Designing an antibody Fv against the bacterial flagellar protein FliS

Target sequence: MSQTYYEENPAELDRWLRRCDEVLALLDCALRGCHTRSHPVVQESLRESMQCLELASEDIAGRVLGILDFCITESEQGRFDEAAEALADLKESWTEAIASIRRDRNRAANFN

Starting Fv, with each chain numbered sequentially: VH: EVQLVESGGGLVQPGGSLRLSCAASGYNIYLLDMNWVRQAPGKGLEWMGWINTLFEVMIYADSVKGRFTFSLDTSKSTAYLQMNSLRAEDTAVYYCARGRGKYGFDYWGQGTLVTVSS VL: DIQMTQSPSSLSASVGDRVTITCKASQNIYSYLAWYQQKPGKAPKALIYSASNLQSGVPYRFSGSGSGTDFTLTISSLQPEDFATYYCQQLNSFPRTFGQGTKVEIK

Here is the predicted structure of the unmutated complex.
Amino acid sequence: MSQTYYEENPAELDRWLRRCDEVLALLDCALRGCHTRSHPVVQESLRESMQCLELASEDIAGRVLGILDFCITESEQGRFDEAAEALADLKESWTEAIASIRRDRNRAANFN
Amino acid sequence: EVQLVESGGGLVQPGGSLRLSCAASGYNIYLLDMNWVRQAPGKGLEWMGWINTLFEVMIYADSVKGRFTFSLDTSKSTAYLQMNSLRAEDTAVYYCARGRGKYGFDYWGQGTLVTVSS
Amino acid sequence: DIQMTQSPSSLSASVGDRVTITCKASQNIYSYLAWYQQKPGKAPKALIYSASNLQSGVPYRFSGSGSGTDFTLTISSLQPEDFATYYCQQLNSFPRTFGQGTKVEIK
């Protein structure tokens, strides 16, 4: 199962990649909230990231939302290190996935 | 606690097909990537590919691209490796390994042997 | 593709010796390097991540150093259970290439 988001037209792929960058920036804000031990910062950042999400499938949306909800819950319970670990893993996984999608798009553009 | 178990290895003729499974337990399979690594008898480790379990994005090593396909069944916490058009040089122990992005593979399965021979 | 070259390819040493294994990347990989230990008939085991960080449960006699292209795994006082083959792996880019391995034999 490959990258379903970028099989649409190039303008839609570019817009989606920009949305991903916005989400990743909000994950960084949430990570800073974990380091400062601020549940309100974590919750606000992650709830805003949920509003930025554009996901092609219900399965992917459920995975991402489940992870974000876990991080909000952990930070509410004072377990900021656990929330930070999950957020860092999510950010790294997301970053590597979109980097791969960008690389494939750049190769296709160079051939055309 | 974290455990990866490969299965499905065996003897197969050149040109044949085989499907391997990697059953994961002890963690949420969505959070961390999955990698396939193989080791021919008496040889070193060869990275074969990567599954981003979050978005189901796959990257294949050139040596297997077009012949091997990764898939994921998250309801069973299992990754699959479909191998087609098998060649003698595909004979190896096949491992799955959990990855943490750029920080390496922290848990490995025990491996399953695939022998491609007439 | 980034090539990873380990040296030596094999070595023999006595219990208590200091052992050094090197790994050279064909391109800058910053600190995105891991080390693994593999004993005969077993799966690899993670030792070091990010060039110098010890994996949980790994004895302190193991250490890693380096950045950029030149990396070193050191065993400060070799023990009988350290007989194994050691692999480095770069994780800066895809493919996630391994070194060719270094076999450590105990006299």
């Amino acid at each position: 199962m490959s990258q379903t988001y970028y099989e649409e037209n190039p303008a839609e792929l570019d817009r989606w990649l920009r949305r991903c960058d916005e989400v990743l920036a909000l994950l960084d804000c949430a990570l800073r909230g974990c380091h400062t031990r601020s549940h309100p910062v974590v919750q606000e950042s992650l709830r805003e990231s949920m509003q930025c999400l554009e996901l092609a499938s219900e399965d992917i949306a459920g995975r991402v939302l489940g992870i974000l909800d876990f991080c909000i819950t952990e930070s509410e319970q004072g377990r900021f290190d656990e929330a930070a670990e999950a957020l860092a893993d999510l950010k790294e996984s997301w970053t590597e996935a979109i980097a791969s999608i960008r690389r494939d798009r750049n190769r296709a553009a160079n051939f055309n | 606690e974290v455990q990866l178990v490969e299965s499905g290895g065996g003897l197969v003729q050149p040109g044949g097909s085989l499907r391997l499974s990697c059953a994961a337990s002890g963690y949420n399979i969505y959070l961390l990537d999955m990698n396939w690594v193989r080791q021919a008898p008496g040889k070193g480790l060869e990275w074969m590919g990567w599954i981003n379990t979050l978005f189901e994005v796959m990257i294949y090593a050139d040596s297997v691209k077009g012949r091997f396909t990764f898939s994921l069944d998250t309801s069973k916490s299992t990754a699959y490796l479909q191998m087609n058009s098998l060649r003698a040089e595909d004979t190896a122990v096949y491992y799955c390994a959990r990855g943490r992005g750029k920080y390496g593979f922290d848990y490995w399965g025990q491996g399953t042997l695939v022998t491609v021979s007439s | 593709d980034i090539q990873m070259t380990q040296s030596p390819s094999s070595l023999s040493a006595s219990v208590g010796d200091r052992v050094t294994i090197t790994c050279k990347a064909s391109q800058n990989i910053y600190s995105y390097l891991a080390w693994y230990q593999q004993k005969p008939g077993k799966a690899p085991k993670a030792l070091i991540y990010s060039a110098s960080n010890l994996q949980s449960g790994v004895p302190y006699r193991f250490s890693g150093s380096g950045s950029g292209t030149d990396f070193t795994l050191t065993i400060s006082s070799l023990q009988p259970e350290d007989f194994a083959t050691y692999y480095c792996q770069q994780l800066n880019s895809f493919p996630r290439t391994f070194g060719q391995g270094t076999k450590v034999e105990i006299k």

All structures and binding effects described here are predicted by computation, and none has been measured.

Would you be able to tell me whether heavy-chain Leu54Val, in CDR-H2, damages the interface? Yes, predicted binding suffers greatly. In the starting design, our first reference, Leu54 rests against the target's Val64 and Leu90, and its backbone hydrogen-bonds to Arg63. The mutant cannot be placed reliably on FliS. Valine is shorter and branches next to the backbone, so it may not reach this hydrophobic patch.

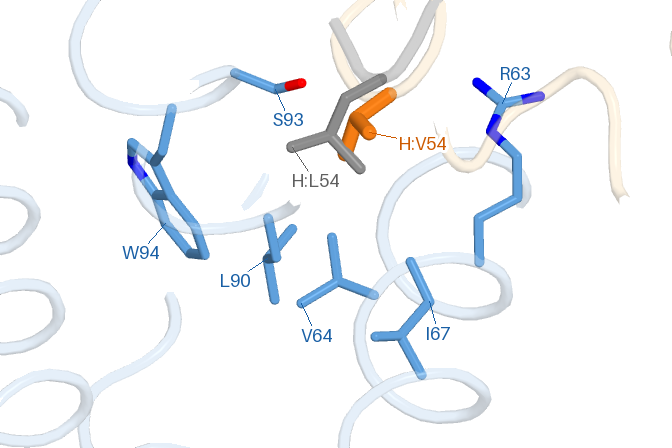
Heavy-chain Leu54Val near the target's Arg63, Val64 and Leu90, with the old side chain gray, the new one orange and target residues blue. Here and below, any dashes link polar atoms that lie close in one sampled model; the text follows the consensus of the predictions, so the two can differ.

What would you expect heavy-chain Val57Trp, also in CDR-H2, to do to the strength of binding? Probably weaken it severely. Val57 makes a compact hydrophobic contact with the target's Ile101, whereas tryptophan yields no dependable model of the complex. Its double ring may be too bulky for the space.

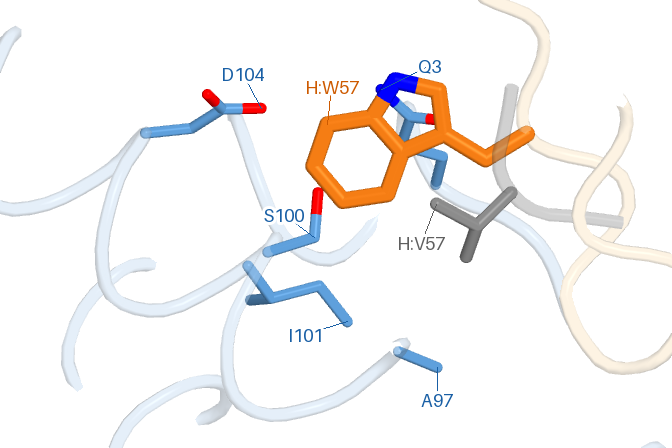
Heavy-chain Val57Trp near the target's Ala97, Ser100 and Ile101.

Estimate whether heavy-chain Leu54Gln + Phe55Trp improves, impairs or maintains binding. It likely impairs it heavily. Next to Leu54, the reference's Phe55 nestles against the target's Ile60, Trp94 and Ala97. The mutant's position on FliS is uncertain. A polar amide on a greasy surface and an oversized ring are both plausible causes, and they cannot be separated here.

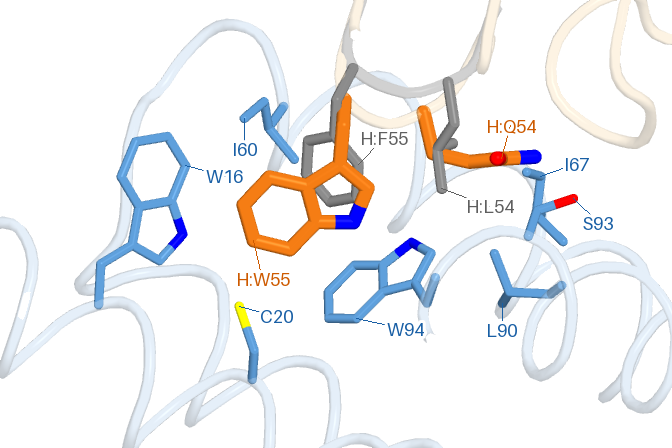
Heavy-chain Leu54Gln + Phe55Trp near the target's Ile60, Leu90 and Trp94.

Does heavy-chain Gly101Glu, in CDR-H3, harm the interface? Yes, binding is expected to fall sharply. Gly101 only grazes the target's Glu92 and Glu96, and no convincing bound arrangement emerges with glutamate. The mutation would put a negative charge beside these acids, and it may also remove flexibility that the loop needs.

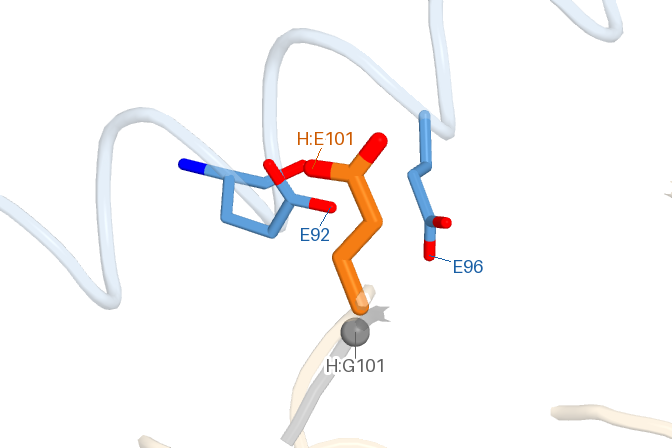
Heavy-chain Gly101Glu, laid onto the reference pose, near the target's Glu92 and Glu96.

Kindly let me know what heavy-chain Phe55Ile should do to binding, if anything. Probably weaken it a great deal. The phenyl ring's contacts with the target's Ile60, Trp94 and Ala97 give way to an unreliable model. Isoleucine is also hydrophobic, so the site seems to select for the size and flat shape of phenylalanine.

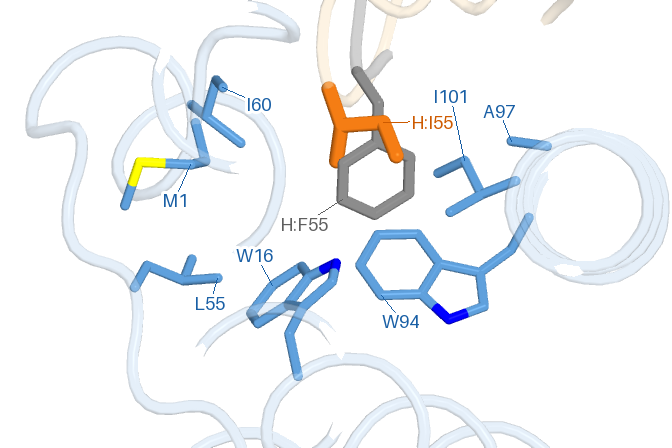
Heavy-chain Phe55Ile near the target's Trp16, Ile60, Trp94 and Ala97.

Judge whether heavy-chain Phe55Tyr + Glu56Met improves, impairs or maintains binding. It likely impairs it drastically, leaving no trustworthy pose. Glu56 forms a salt bridge with the target's Arg63, which methionine cannot make, and tyrosine would bring a hydroxyl into Phe55's nonpolar surroundings. Either could explain the loss.

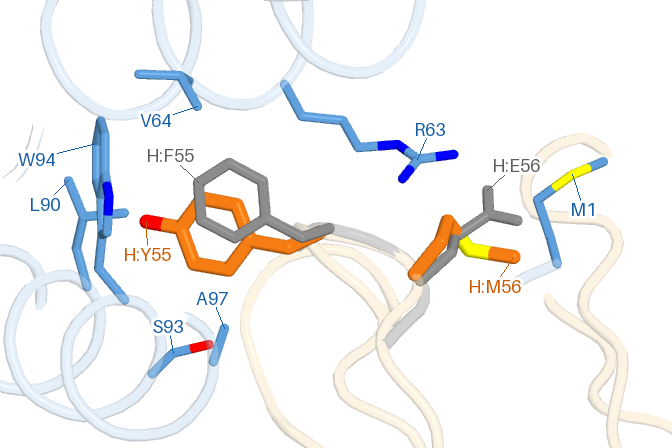
Heavy-chain Phe55Tyr + Glu56Met, laid onto the reference pose, near the target's Arg63, Trp94 and Ala97.

Can you tell whether heavy-chain Leu31Phe, in CDR-H1, damages the interface? Yes, predicted binding is far poorer. Leu31 leans on the target's Ile67, but the phenylalanine mutant finds no well-defined place on FliS. A larger, rigid ring may not fit where leucine does. The starting design remains the reference.

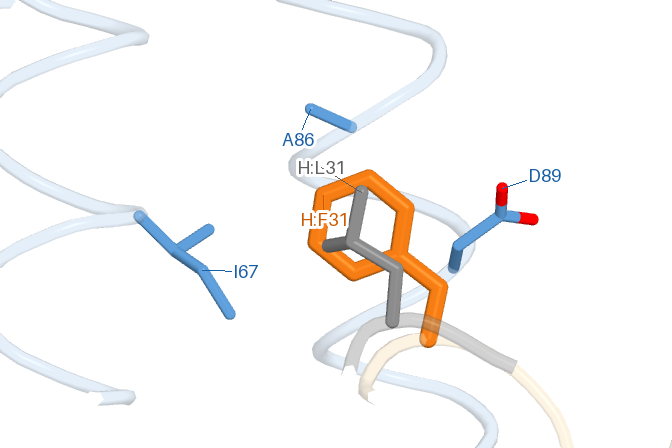
Heavy-chain Leu31Phe near the target's Ile67, Ala86 and Asp89.

What effect would you expect from heavy-chain Tyr103Arg, in CDR-H3? It probably strengthens binding greatly. Tyr103 has no lasting contact with FliS, while arginine forms a salt bridge with the target's Asp89. Heavy-chain Leu31 also gains contact with Asp89 and Leu90. A long, positive side chain appears well matched to this acidic stretch of helix, where heavy-chain Arg100 already pairs with Glu85 and Asp89. This mutant becomes the reference.

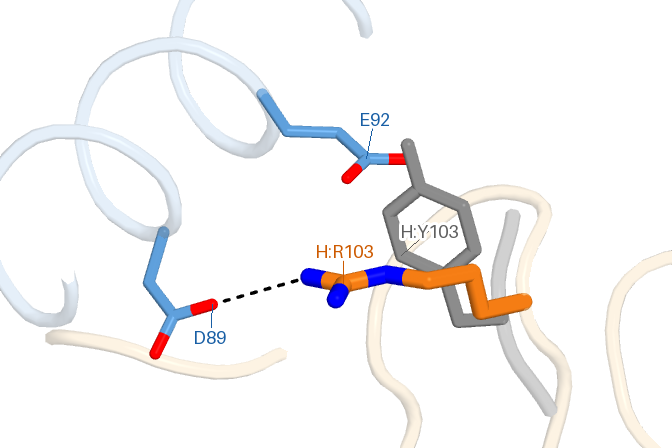
Heavy-chain Tyr103Arg near the target's Asp89 and Glu92.

Estimate whether heavy-chain Trp50Glu + Phe55Met, together with light-chain Arg96Ser, improves, impairs or maintains binding. It likely impairs it badly. Trp50 lies against the target's Glu96, and glutamate sets a like charge there instead. Light-chain Arg96, in CDR-L3, forms a salt bridge with that same Glu96, whereas serine makes no steady contact. Met55 still finds a hydrophobic berth among the target's Trp16, Trp94, Ala97 and Ile98. The poorer charge match is a reasonable suspect, though no mutation is isolated.

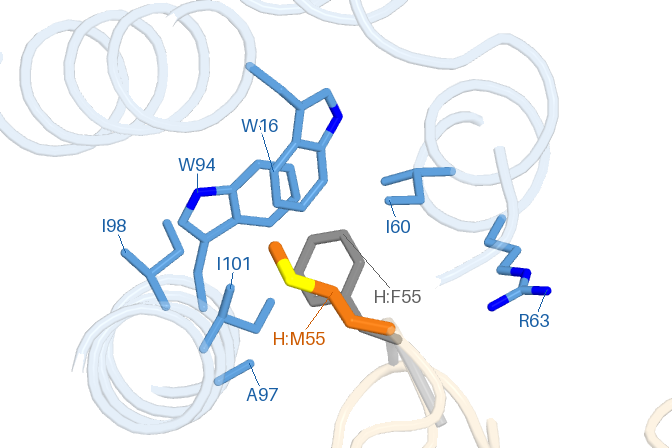
Heavy-chain Phe55Met near the target's Trp16, Trp94, Ala97 and Ile98.

Is heavy-chain Gly101Ser damaging to the interface? Yes, binding likely suffers a great deal. Where glycine hardly meets FliS, serine hydrogen-bonds to the target's Glu96. However, heavy-chain Lys102 loses its backbone hydrogen bond to Glu92, and Leu31 loses contact with Asp89. Since both glutamate and small, neutral serine fare badly, the loop probably depends on glycine's minimal size or backbone freedom.

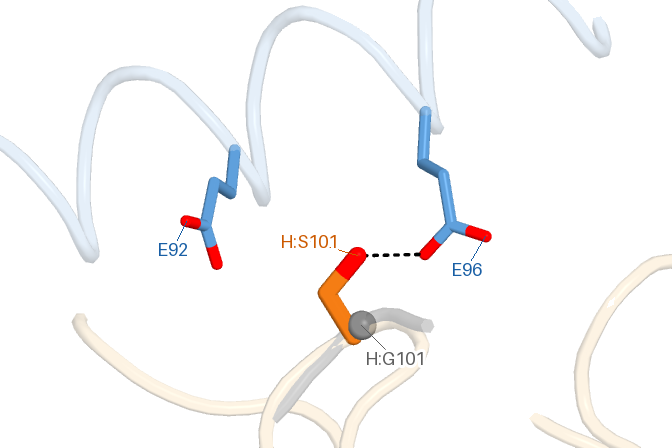
Heavy-chain Gly101Ser near the target's Glu92 and Glu96.

Kindly say what you would expect heavy-chain Thr53Asp, in CDR-H2, to do to binding. Probably weaken it. Thr53 hydrogen-bonds to the target's Arg63 through its backbone, and aspartate makes a salt bridge instead. In the heavy chain, Leu32 gains contacts with the target's Leu90 and Ser93, and Thr74 with Arg63. But Tyr30 parts from Arg63, and Leu31 from Ile67 and Asp89. The new charge pair seemingly fails to pay for the disturbance to CDR-H1.

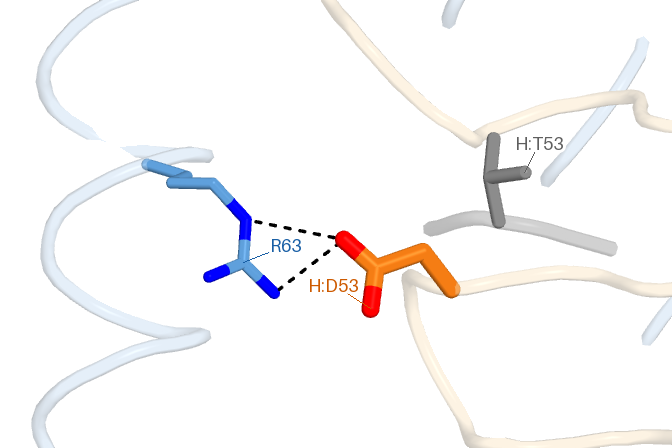
Heavy-chain Thr53Asp beside the target's Arg63.

Does heavy-chain Tyr30Phe + Thr53Leu + Glu56Asp improve, impair or maintain binding? It likely improves it. Each position keeps its role at the target's Arg63: Phe30 lies against it, Leu53 retains the backbone hydrogen bond, and Asp56 preserves the salt bridge. A subtly better fit is possible, but the contacts neither explain the gain nor single out a mutation. All three carry forward into the new reference.

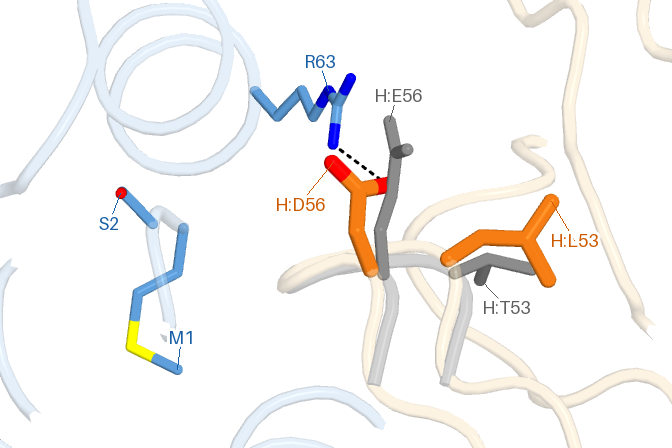
Heavy-chain Glu56Asp + Thr53Leu around the target's Arg63.

Would you be able to tell me whether heavy-chain Leu32Tyr + Gly99Glu damages the interface? No, it likely benefits binding. In CDR-H1, Tyr32 keeps leucine's contact with the target's Asp89. In CDR-H3, Gly99 has no steady partner, and glutamate brings a like charge near the target's Glu96, which would normally be unfavorable.

Elsewhere, heavy-chain Asn28, Trp50 and Leu54 gain contacts with the target's Ile67, Ala97 and Ile60, respectively. Heavy-chain Asn52 loses its hydrogen bond to the Ser93 backbone, and Lys102 its backbone bond to Glu92. The added packing may outweigh these costs, though neither mutation can be credited alone. This mutant is now the reference.

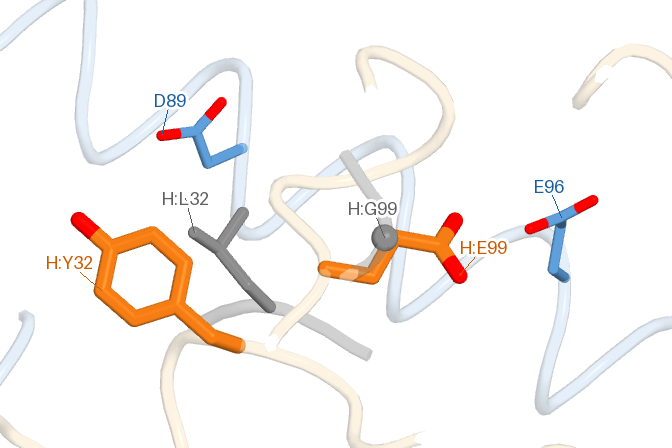
Heavy-chain Leu32Tyr + Gly99Glu near the target's Asp89 and Glu96.

What should heavy-chain Tyr32Asn + Asp33Arg do to the strength of binding? Probably weaken it. Asn32 gives up tyrosine's contact with the target's Asp89. Asp33 hydrogen-bonds to the target's Ser93 and sits near the like-charged Glu96, while arginine touches Ser93 and forms a salt bridge with Glu96. Yet the Fv shifts. Heavy-chain Leu54 and Phe55 gain contacts and Asn52 regains its bond to the Ser93 backbone, but Asn28 leaves Ile67, and Trp50 and Asn52 leave Ala97. Better charge pairing apparently cannot offset the altered fit, which either mutation could cause.

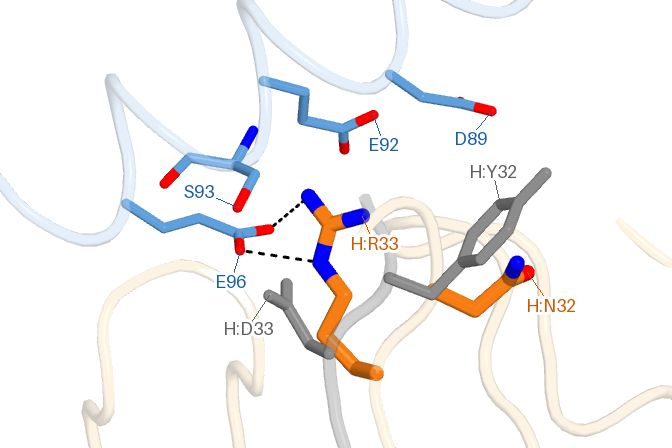
Heavy-chain Tyr32Asn + Asp33Arg near the target's Asp89, Ser93 and Glu96.

Estimate whether heavy-chain Arg103Lys improves, impairs or maintains binding. It likely maintains it. Lysine forms a salt bridge with the target's Asp89 just as arginine does, suggesting that a positive charge on a long side chain is what matters. With no clear gain, the reference keeps Arg103.

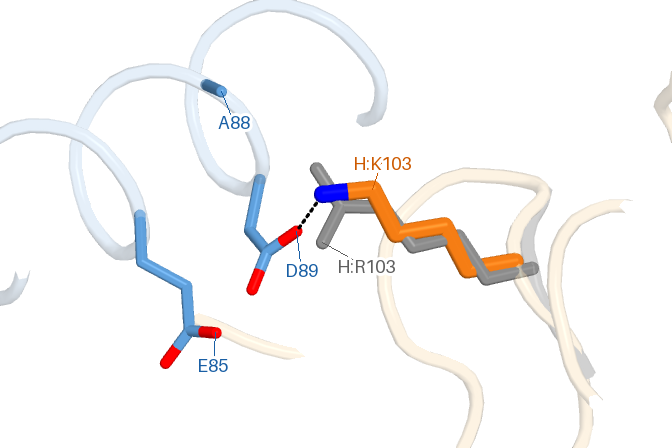
Heavy-chain Arg103Lys near the target's Glu85, Ala88 and Asp89.

Can you say whether heavy-chain Leu31Met + Trp50Lys + Leu54Glu harms the interface? Yes, predicted binding drops steeply. Leu31 touches the target's Ile67, Ala86, Asp89 and Leu90, and Trp50 covers Glu96 and Ala97, but neither replacement holds a steady contact. Leu54 meets Ile60, Arg63, Val64 and Trp94, whereas glutamate touches only Arg63 and lacks the backbone hydrogen bond. The Fv shifts, and heavy-chain Glu99 comes near the like-charged Asp89. Lost hydrophobic packing is the probable cause, although the blame cannot be divided.

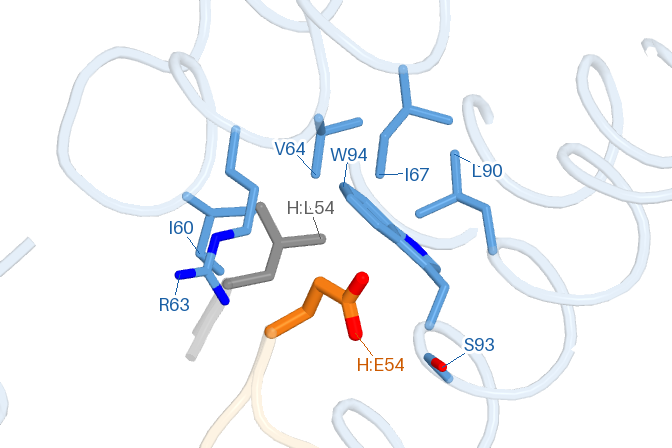
Heavy-chain Leu54Glu near the target's Ile60, Arg63, Val64 and Trp94.

The best design overall therefore carries heavy-chain Tyr30Phe + Leu32Tyr + Thr53Leu + Glu56Asp + Gly99Glu + Tyr103Arg, with the light chain unchanged. Its interface is modelled with confidence, and it is predicted to bind far better than the starting Fv.

Final sequence: VH: EVQLVESGGGLVQPGGSLRLSCAASGYNIFLYDMNWVRQAPGKGLEWMGWINLLFDVMIYADSVKGRFTFSLDTSKSTAYLQMNSLRAEDTAVYYCARERGKRGFDYWGQGTLVTVSS VL: DIQMTQSPSSLSASVGDRVTITCKASQNIYSYLAWYQQKPGKAPKALIYSASNLQSGVPYRFSGSGSGTDFTLTISSLQPEDFATYYCQQLNSFPRTFGQGTKVEIK

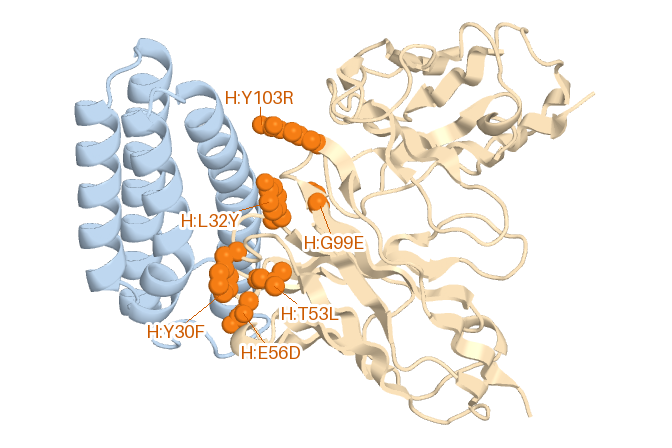
The whole final complex, with the target pale blue, the binder pale orange and the side chains that differ from the start as orange spheres.

Against FliS, the predictions favor closely fitted hydrophobic side chains. Heavy-chain Leu54 and Phe55 cover the patch formed by the target's Trp16, Ile60, Val64, Trp94, Ala97 and Ile98. Heavy-chain Val57 suits the target's Ile101, Leu31 suits Ile67 and Leu90, and Trp50 lies over Glu96 and Ala97.

They also favor well-placed charges: arginine or lysine at heavy-chain 103 for the target's Asp89, heavy-chain Arg100 for Glu85 and Asp89, and light-chain Arg96 for Glu96. The target's Arg63 is met by an aromatic ring at heavy-chain 30, an acid at 56 and the backbone of 53 and 54.

In the heavy chain, the predictions argue against extra bulk at 31 or 57, shorter branched side chains at 54 or 55, aspartate at 53, and replacing Gly101. A new salt bridge or hydrogen bond looks worthwhile only when the surrounding fit survives.